Antibody variants against an Anaeromyxobacter response regulator

A lone phenylalanine stands out among the arginines, alanines and small polar residues of the binding site on the target, a response regulator transcription factor from an unclassified Anaeromyxobacter. The binder is an antibody Fv, with its heavy and light chains each numbered sequentially. All structures and binding effects described here are computed, not measured in a laboratory.

Target sequence: MSLNVLLVEPDTALADEIRRAFGPAGLEVTSLPAGEQAVERCRQAQPDLILLAAELPDMSGFSVCNRLKRASQAVPLLLYTADATDAAIEAHRATRTRADDYLRKPFEMAELLGRAAALLHG

Starting binder: VH: EVQLVESGGALVQPGRSLRLSCAASGFTSSNYYMHWVRQAPGKGLEWVSGISDNGRYTGYADSVKGRFTISRDNAKNSLYLQVNSLRAEDTALYYCVKVGGPEPGDEDYYYSFDYWGQGTLVTVSS VL: DIVMTQFPLSLPVTPGEPASISCRSSQSLGSKSVPGDVDWYLQKPGQSPQLLIYLESNRASGVPDRFSGSGSGTDFTLKISRVEAEDVGVYYCMQHSSPPTFGQGTRLEIK

Co-folded model of the target and the binder:
């Protein structure tokens, strides 16, 4: 199954690692380094899944999540973070523009892939 | 018209508990997210807690996490805040807040605090 | 948490003159093409807060057009083109892209 994953991640090493882990599972990853680019890309064509870092160079990934979820609730979105507290994640989850799943860095690729698969098949 | 009426505030000693209530009217509360915001006397606004439209998800400010519990009863159009282990710094006017809902032609409005109650005063003497 | 820093904290204004209130966030909330979740609220004396501006620049229903908002990245501004007596009160910016946080408030007073 060939599905399109939009990855919003400024760290190219991590983006490459995710792409390598996801490719064999039939998940074609397109990566972008910043939130503004992700918002524009989703306006043009919806991916099957969004993986979104909270720590971005141009704006908070929580803000990106809010924009993407306002535009479409249909695309599953996993937001991952190195720095956000449990309280911040819980507060965002209590909003209408919540992510579909949240994950803390560091994570294993198997864990990320398993959660991505659950969102795609759920 | 939208109305939010808070109750349950009182003067209490530190360590005690209160249950704050908010009776909502003029809208179907099960369609909207609800929050509590507080304002200490002479001070600014501080977000306290929020709850999703069906009650499944809740959030808390760090200052109240573990002591306060938000809940709702959609059949009664009511919002609640259980406030336990009260401290002097919890002294405030507590506002019930509705998060904005659908507006014709403006989906971005959904997520602002569009209606506020008059507040219920909690005073914790130290 | 995202810290919102307002200035000035006190703003005496002559009626009929413009006013400008600034708010700065500790991290970027939006860009030129993607507005952040930044609202402005007015608390008139003895009243509950009321929504003035949402999503940086949109006026809430019933808000006069002398109020305008703008922003980019970390810097957000509320402007009043001609201050009137009923504009007296405390103005708060708020972000709600993660846990909601408010600025400290700006007290607008008539000189």
């Amino acid at each position: 199954m060939s599905l399109n994953v939009l990855l919003v991640e400024p760290d190219t090493a991590l983006a490459d690692e995710i792409r390598r882990a996801f490719g064999p599972a039939g998940l074609e990853v397109t990566s972008l380094p910043a939130g503004e680019q992700a918002v524009e890309r989703c306006r043009q064509a919806q991916p099957d899944l969004i993986l979104l870092a909270a720590e971005l160079p141009d704006m908070s990934g929580f803000s990106v999540c809010n924009r993407l979820k306002r535009a479409s609730q249909a695309v599953p979105l996993l937001l991952y973070t190195a720095d956000a507290t449990d309280a911040a994640i819980e507060a965002h989850r209590a909003t209408r523009t919540r992510a579909d799943d949240y994950l803390r860095k560091p994570f294993e690729m198997a864990e990320l892939l398993g959660r991505a698969a659950a969102l795609l098949h759920g | 018209e939208v109305q939010l009426v808070e109750s349950g505030g009182a003067l209490v000693q530190p360590g005690r508990s209160l249950r704050l209530s908010c009776a909502a009217s003029g809208f179907t509360s099960s369609n909207y997210y609800m929050h509590w915001v507080r304002q200490a006397p002479g001070k600014g606004l501080e977000w306290v807690s929020g709850i999703s439209d069906n009650g499944r998800y809740t959030g808390y400010a760090d200052s109240v996490k573990g002591r306060f519990t938000i809940s709702r009863d959609n059949a009664k159009n009511s919002l609640y805040l259980q406030v336990n282990s009260l401290r002097a710094e919890d002294t405030a006017l507590y506002y019930c807040v509705k998060v904005g809902g659908p507006e014709p032609g403006d989906e971005d409005y959904y997520y602002s605090f569009d209606y506020w109650g008059q507040g219920t005063l909690v005073t914790v003497s130290s | 948490d995202i810290v919102m820093t307002q200035f000035p904290l006190s703003l005496p204004v002559t009626p009929g003159e413009p006013a400008s209130i600034s708010c700065r966030s500790s991290q970027s909330l939006g860009s030129k093409s993607v507005p952040g979740d930044v609202d402005w609220y007015l608390q008139k004396p003895g009243q509950s807060p009321q929504l003035l501006i949402y999503l940086e620049s949109n006026r809430a229903s019933g808000v006069p057009d002398r109020f305008s908002g703008s922003g980019s990245g970390t810097d957000f501004t509320l402007k009043i083109s001609r201050v009137e007596a009923e504009d007296v009160g405390v103005y708060y910016c708020m972000q709600h892209s993660s846990p909601p946080t408010f600025g400290q408030g700006t007290r607008l007073e008539i000189k």

Binder residues are marked heavy or light, and unmarked residues belong to the target. The starting light chain covers the helix running through Phe62, Ser63, Asn66, Arg67 and Arg70, and also reaches Glu36 and Ala88. The heavy chain meets the stretch from Glu90 to Arg98, which ends in a loop. Each mutant is made from, and compared with, the best design so far, called the parent sequence.

With light p.Gly30Arg and light p.Pro99Ser, predicted binding weakens sharply. In the parent sequence, light Gly30 in CDR-L1 only grazes Asp58 and Met59, while light Pro99 in CDR-L3 rests on Ala88 and Ala91. The mutant has no reliably modelled complex. Lost glycine flexibility or poorer cover of the alanines could be responsible, and both edits are discarded.

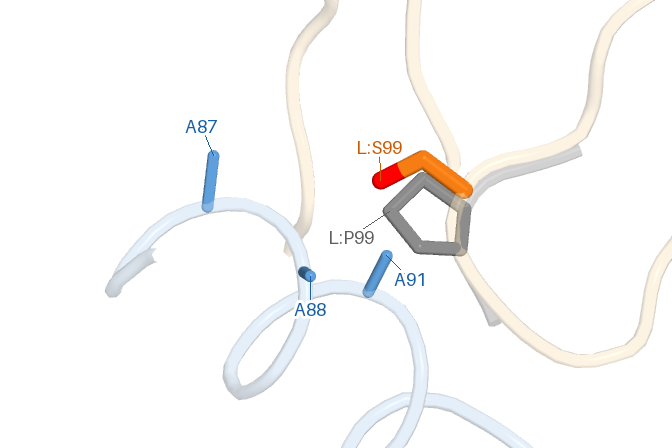
Light p.Pro99Ser is shown near Ala87, Ala88 and Ala91, with the old side chain gray, the new one orange and target residues blue. The close-ups each come from a single predicted structure, whose polar contacts are dashed; the text follows the consensus of the predictions, so the two can differ.

Heavy p.Tyr111Ser with light p.Asp37Phe renders the binder much less potent in the prediction. Heavy Tyr111 in CDR-H3 lies against Arg70, Arg96 and Thr97, and light Asp37 in CDR-L1 forms a hydrogen bond to Asn66 and a salt bridge to Arg70. The mutant's placement is uncertain, but removing both an aromatic face and a negative charge plausibly leaves Arg70 without partners. Neither edit is kept.

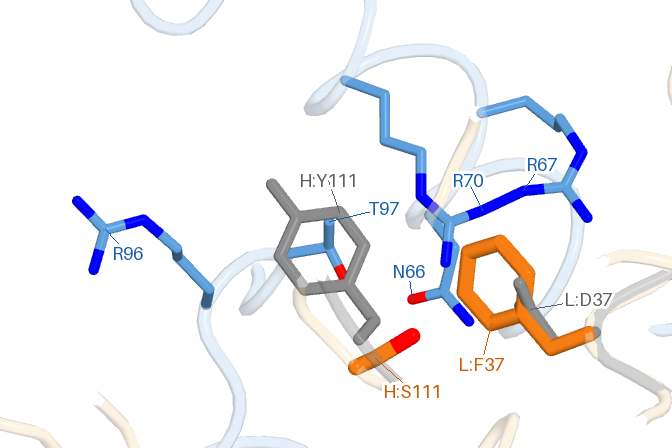
Heavy p.Tyr111Ser and light p.Asp37Phe are overlaid on the parent pose beside Asn66, Arg70, Arg96 and Thr97.

Light p.Pro35Tyr with light p.Ser97Glu appears to impair predicted binding severely. The backbone of light Pro35 hydrogen-bonds to Arg67. Light Ser97 in CDR-L3 bonds to Ser63 and, through its backbone, to Asn66. No dependable pose emerges, so crowding by the larger replacements is only a possible cause. The parent sequence stands.

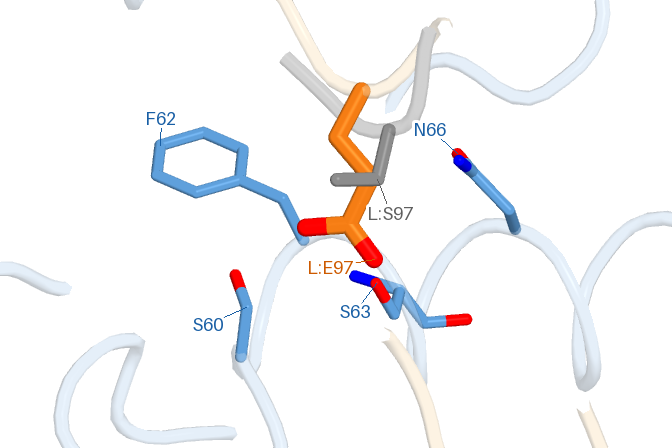
Light p.Ser97Glu is overlaid on the parent pose beside Ser60, Phe62, Ser63 and Asn66.

The binder bearing light p.Ser98Ile and light p.Pro99Gln is predicted to outperform the parent sequence by a wide margin. Light Ser98 contacts Phe62, whereas isoleucine spans Phe62 and Ala88. Glutamine at light 99 keeps the proline's contact with Ala91 but gives up Ala88. Elsewhere, the backbone of heavy Asn31 gains a hydrogen bond to Arg96, and light Ser31 loses one to Glu36. Better cover of the nonpolar patch may explain the gain, although the two edits cannot be separated. Both are carried forward.

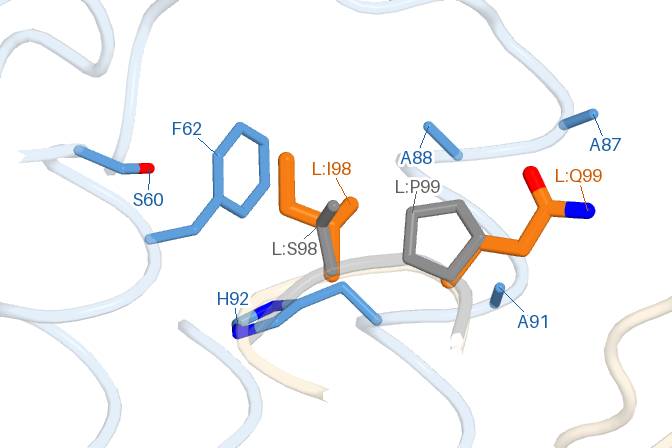
Light p.Ser98Ile and light p.Pro99Gln are shown with Phe62, Ala87, Ala88, Ala91 and His92.

Heavy p.Tyr111Met with light p.Ile98Arg amounts to a large predicted loss for binding. The mutant cannot be placed with confidence. Methionine lacks the flat ring that meets Arg70, Arg96 and Thr97, and arginine brings a charge to the position facing Phe62 and Ala88. Either could be costly, and both are dropped.

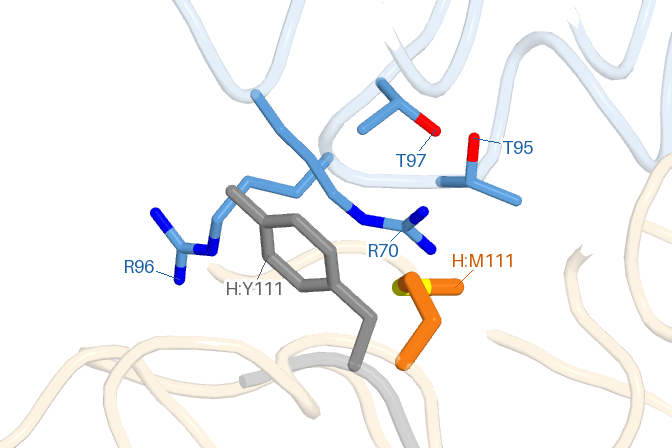
Heavy p.Tyr111Met is overlaid on the parent pose beside Arg70, Thr95, Arg96 and Thr97.

For heavy p.Tyr111Ile with light p.Pro35Leu, the computed verdict is strongly destabilizing for binding. Isoleucine scarcely reaches Arg70, Arg96 and Thr97, against which the tyrosine packs. Light 35 makes only marginal contact with Arg67 as either proline or leucine. The lost ring is the more visible explanation, though replacing proline may also alter the loop. The parent sequence is retained.

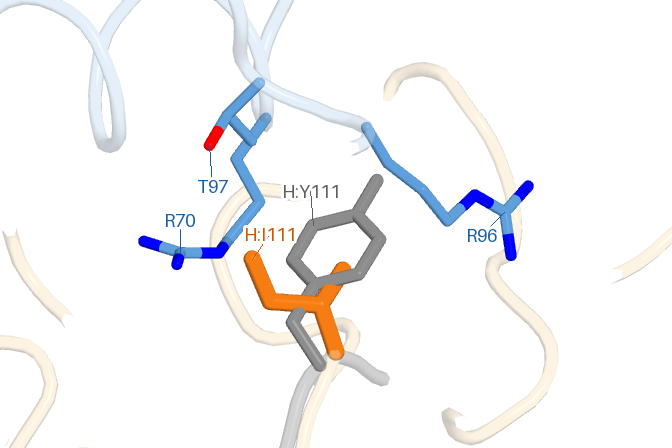
Heavy p.Tyr111Ile is shown with Arg70, Arg96 and Thr97.

With light p.Ser97Thr, predicted binding improves. Threonine keeps the contact with Ser63 and the backbone bond to Asn66, loses the hydrogen bond to Ser63, and newly touches Phe62. Light Ile98 also reaches Ala91 and His92, while heavy Tyr33 leaves Ala94. The added methyl group probably improves the fit beside Phe62 while demanding little room. This edit joins the parent sequence.

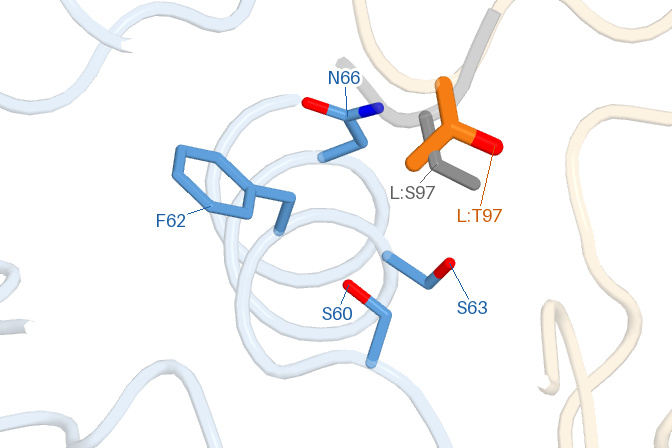
Light p.Ser97Thr is shown with Ser60, Phe62, Ser63 and Asn66.

Light p.Ser31Arg with light p.Thr97His renders the binder far less potent by prediction. Light Ser31 in CDR-L1 hydrogen-bonds to Glu36 in the parent sequence, and light Thr97 fits against Phe62, Ser63 and Asn66. Arginine could in principle pair with Glu36, but no trustworthy complex is obtained. Histidine may be too bulky against the helix. Both edits are set aside.

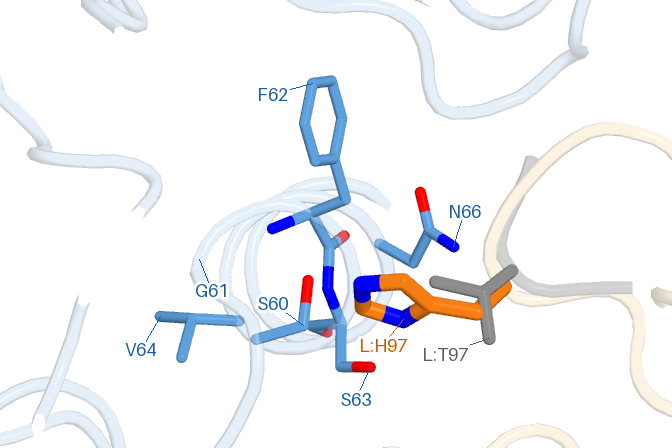
Light p.Thr97His is overlaid on the parent pose beside Ser60, Phe62, Ser63 and Asn66.

Heavy p.Tyr33Asp with light p.Leu29Ile appears to improve predicted binding. Heavy Tyr33 in CDR-H1 contacts Thr95 and Arg96 and hydrogen-bonds to Arg98, whereas aspartate touches Arg96 and bonds to its backbone. Light 29 keeps its backbone bond to Ser63. Heavy Ser52 now meets Ala94 and heavy Lys65 regains a starting salt bridge with Glu90, while light Ile98 loses Ala91 and His92. A smaller side chain may let the heavy chain settle against the loop, but either edit could supply the gain. Both are carried forward.

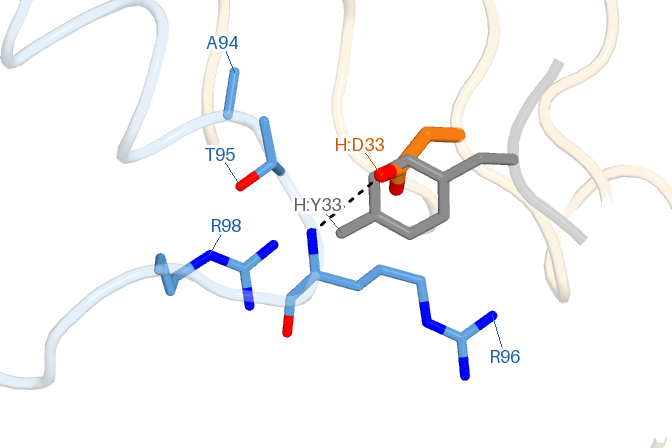
Heavy p.Tyr33Asp is shown with Ala94, Thr95, Arg96 and Arg98.

The binder bearing heavy p.Glu107Asp is predicted to perform like the parent sequence. Neither acid makes a lasting target contact from this CDR-H3 position, which probably explains why shortening it matters little. Light Ser33 loses its packing against Glu36 without evident cost. The edit is not adopted.

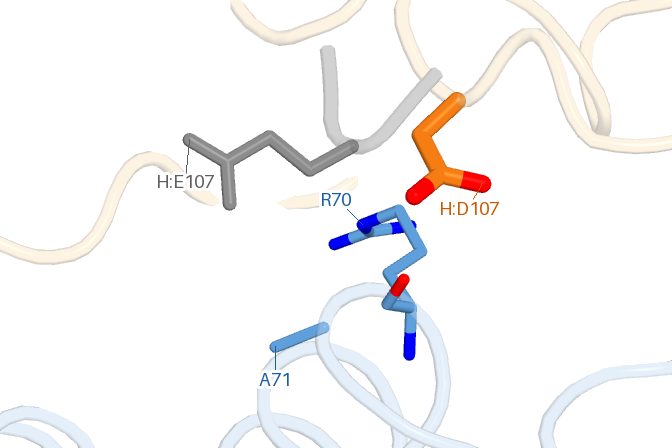
Heavy p.Glu107Asp is shown near Arg70 and Ala71, with the parent binder overlaid on the new pose.

Heavy p.Asn31Pro makes no real difference to computed binding. The backbone bond from this CDR-H1 residue to Arg96 gives way to a faint contact. Meanwhile, heavy Ser52 gains a backbone bond with Ala94 and heavy Asp53 a salt bridge with Arg98, which may compensate. The parent sequence keeps asparagine.

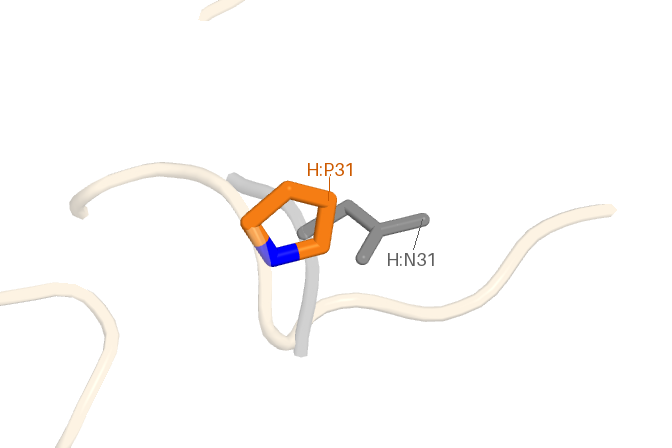
Heavy p.Asn31Pro is shown with no target residue close enough to be drawn.

For light p.Ser33His with light p.Thr97Leu, the modelled effect on binding is strongly destabilizing. Histidine still touches Glu36 but lacks the serine's hydrogen bond. Leucine still touches Phe62 and Ser63 but loses the backbone bond to Asn66. Light Ser28 also loses its bonds to Asp58 and Ser60, despite new packing by light Ser31 and light Ile98. The larger side chains seem to disturb the light chain's polar contacts, and neither is kept.

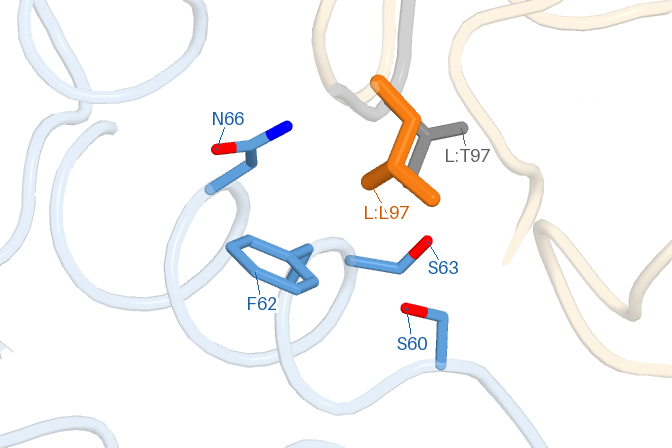
Light p.Thr97Leu is shown with Ser60, Phe62, Ser63 and Asn66.

With light p.Ile29Val, predicted binding weakens. The backbone bond to Ser63 persists, but neighbouring light Ser28 loses its bond to the Asp58 backbone. Heavy Ser52 and heavy Asp53 gain bonds to Ala94 and Arg98 without rescuing the mutant. The longer side chain may support the shape of CDR-L1, an effect the contacts do not directly show. Isoleucine stays.

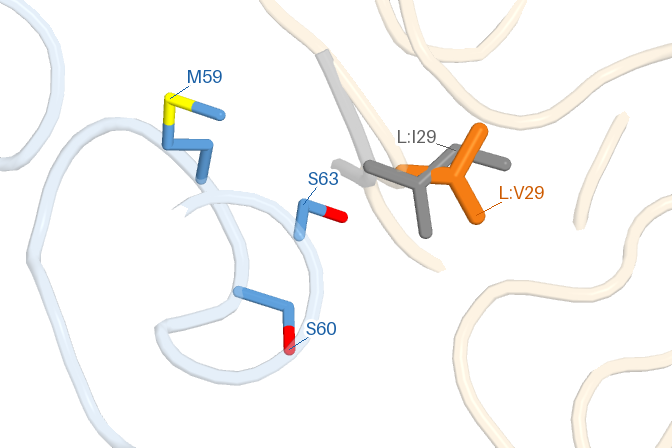
Light p.Ile29Val is shown with Met59, Ser60 and Ser63.

Heavy p.Asp33Asn is expected to render the binder neither more nor less potent. Asparagine bonds to the backbone of Ala94 instead of Arg96, and heavy Ser52 loses its contact with Ala94. This suggests that a short side chain able to bond to the target backbone suffices, even without a negative charge. The parent sequence is unchanged.

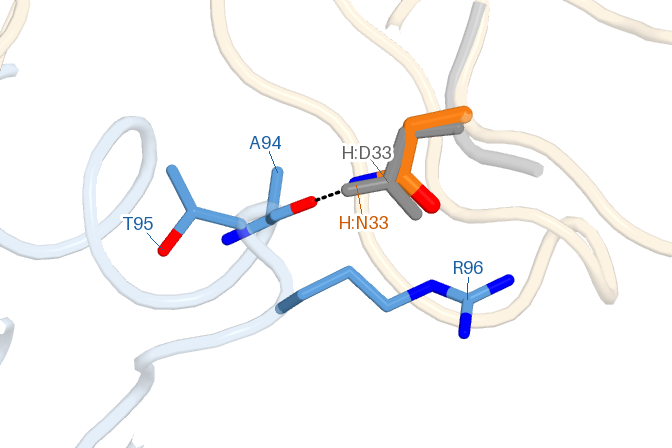
Heavy p.Asp33Asn is shown with Ala94, Thr95 and Arg96.

Light p.Ile98Gln with light p.Gln99Ile appears to leave predicted binding about the same. Glutamine at light 98 retains Phe62 and Ala88 and adds His92. In the current parent sequence, light Gln99 touches Ala88 and Ala91 and bonds to the Ala87 backbone; isoleucine trades that bond for packing on Ala87. Heavy Ser52 and heavy Asp53 also gain contacts along Ala94 to Arg98. Either arrangement seems to cover the patch adequately, and the swap is not adopted.

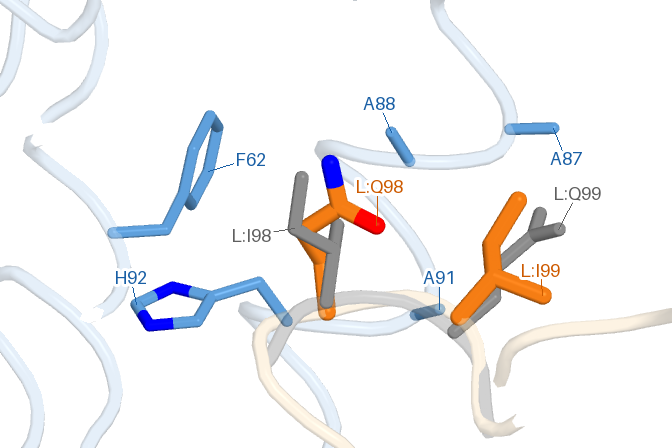
Light p.Ile98Gln and light p.Gln99Ile are shown with Phe62, Ala87, Ala88, Ala91 and His92.

The best design overall carries heavy p.Tyr33Asp and light p.Leu29Ile, p.Ser97Thr, p.Ser98Ile and p.Pro99Gln. Its interface is modelled with confidence, and it is predicted to bind far better than the starting binder.

Final binder: VH: EVQLVESGGALVQPGRSLRLSCAASGFTSSNYDMHWVRQAPGKGLEWVSGISDNGRYTGYADSVKGRFTISRDNAKNSLYLQVNSLRAEDTALYYCVKVGGPEPGDEDYYYSFDYWGQGTLVTVSS VL: DIVMTQFPLSLPVTPGEPASISCRSSQSIGSKSVPGDVDWYLQKPGQSPQLLIYLESNRASGVPDRFSGSGSGTDFTLKISRVEAEDVGVYYCMQHTIQPTFGQGTRLEIK

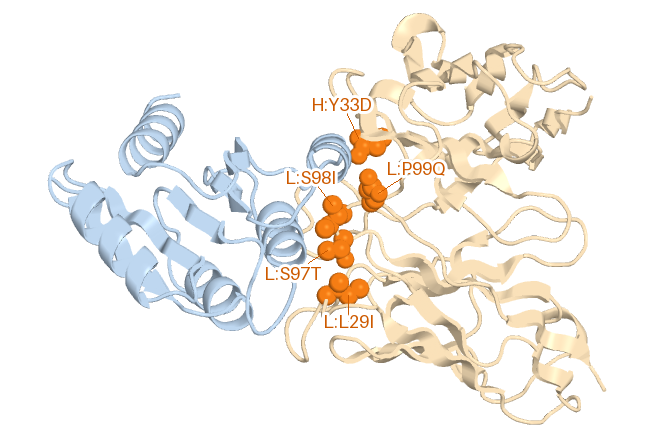
The final complex shows the target in pale blue, the binder in pale orange and the side chains that differ from the start as orange spheres.

The predictions favor covering Phe62 and the nearby alanines with medium-sized, uncharged side chains at light 98 and 99, with isoleucine and glutamine serving in either order. They favor a compact threonine at light 97 and isoleucine over valine at light 29. Along the Ala94 to Arg98 stretch, a short polar residue at heavy 33 is suitable, whether aspartate or asparagine.

The predictions also favor keeping the aromatic heavy Tyr111 and the acidic light Asp37 around Arg70, and the small light Ser33 at Glu36, although these are only replaced alongside other edits. The same caveat applies to the changes to avoid: side chains larger than threonine at light 97, arginine at light 30, 31 or 98, and replacement of light Pro35. Light Ser28, light Val34, heavy Tyr57 and heavy Lys65 also carry the modelled interface but remain untested.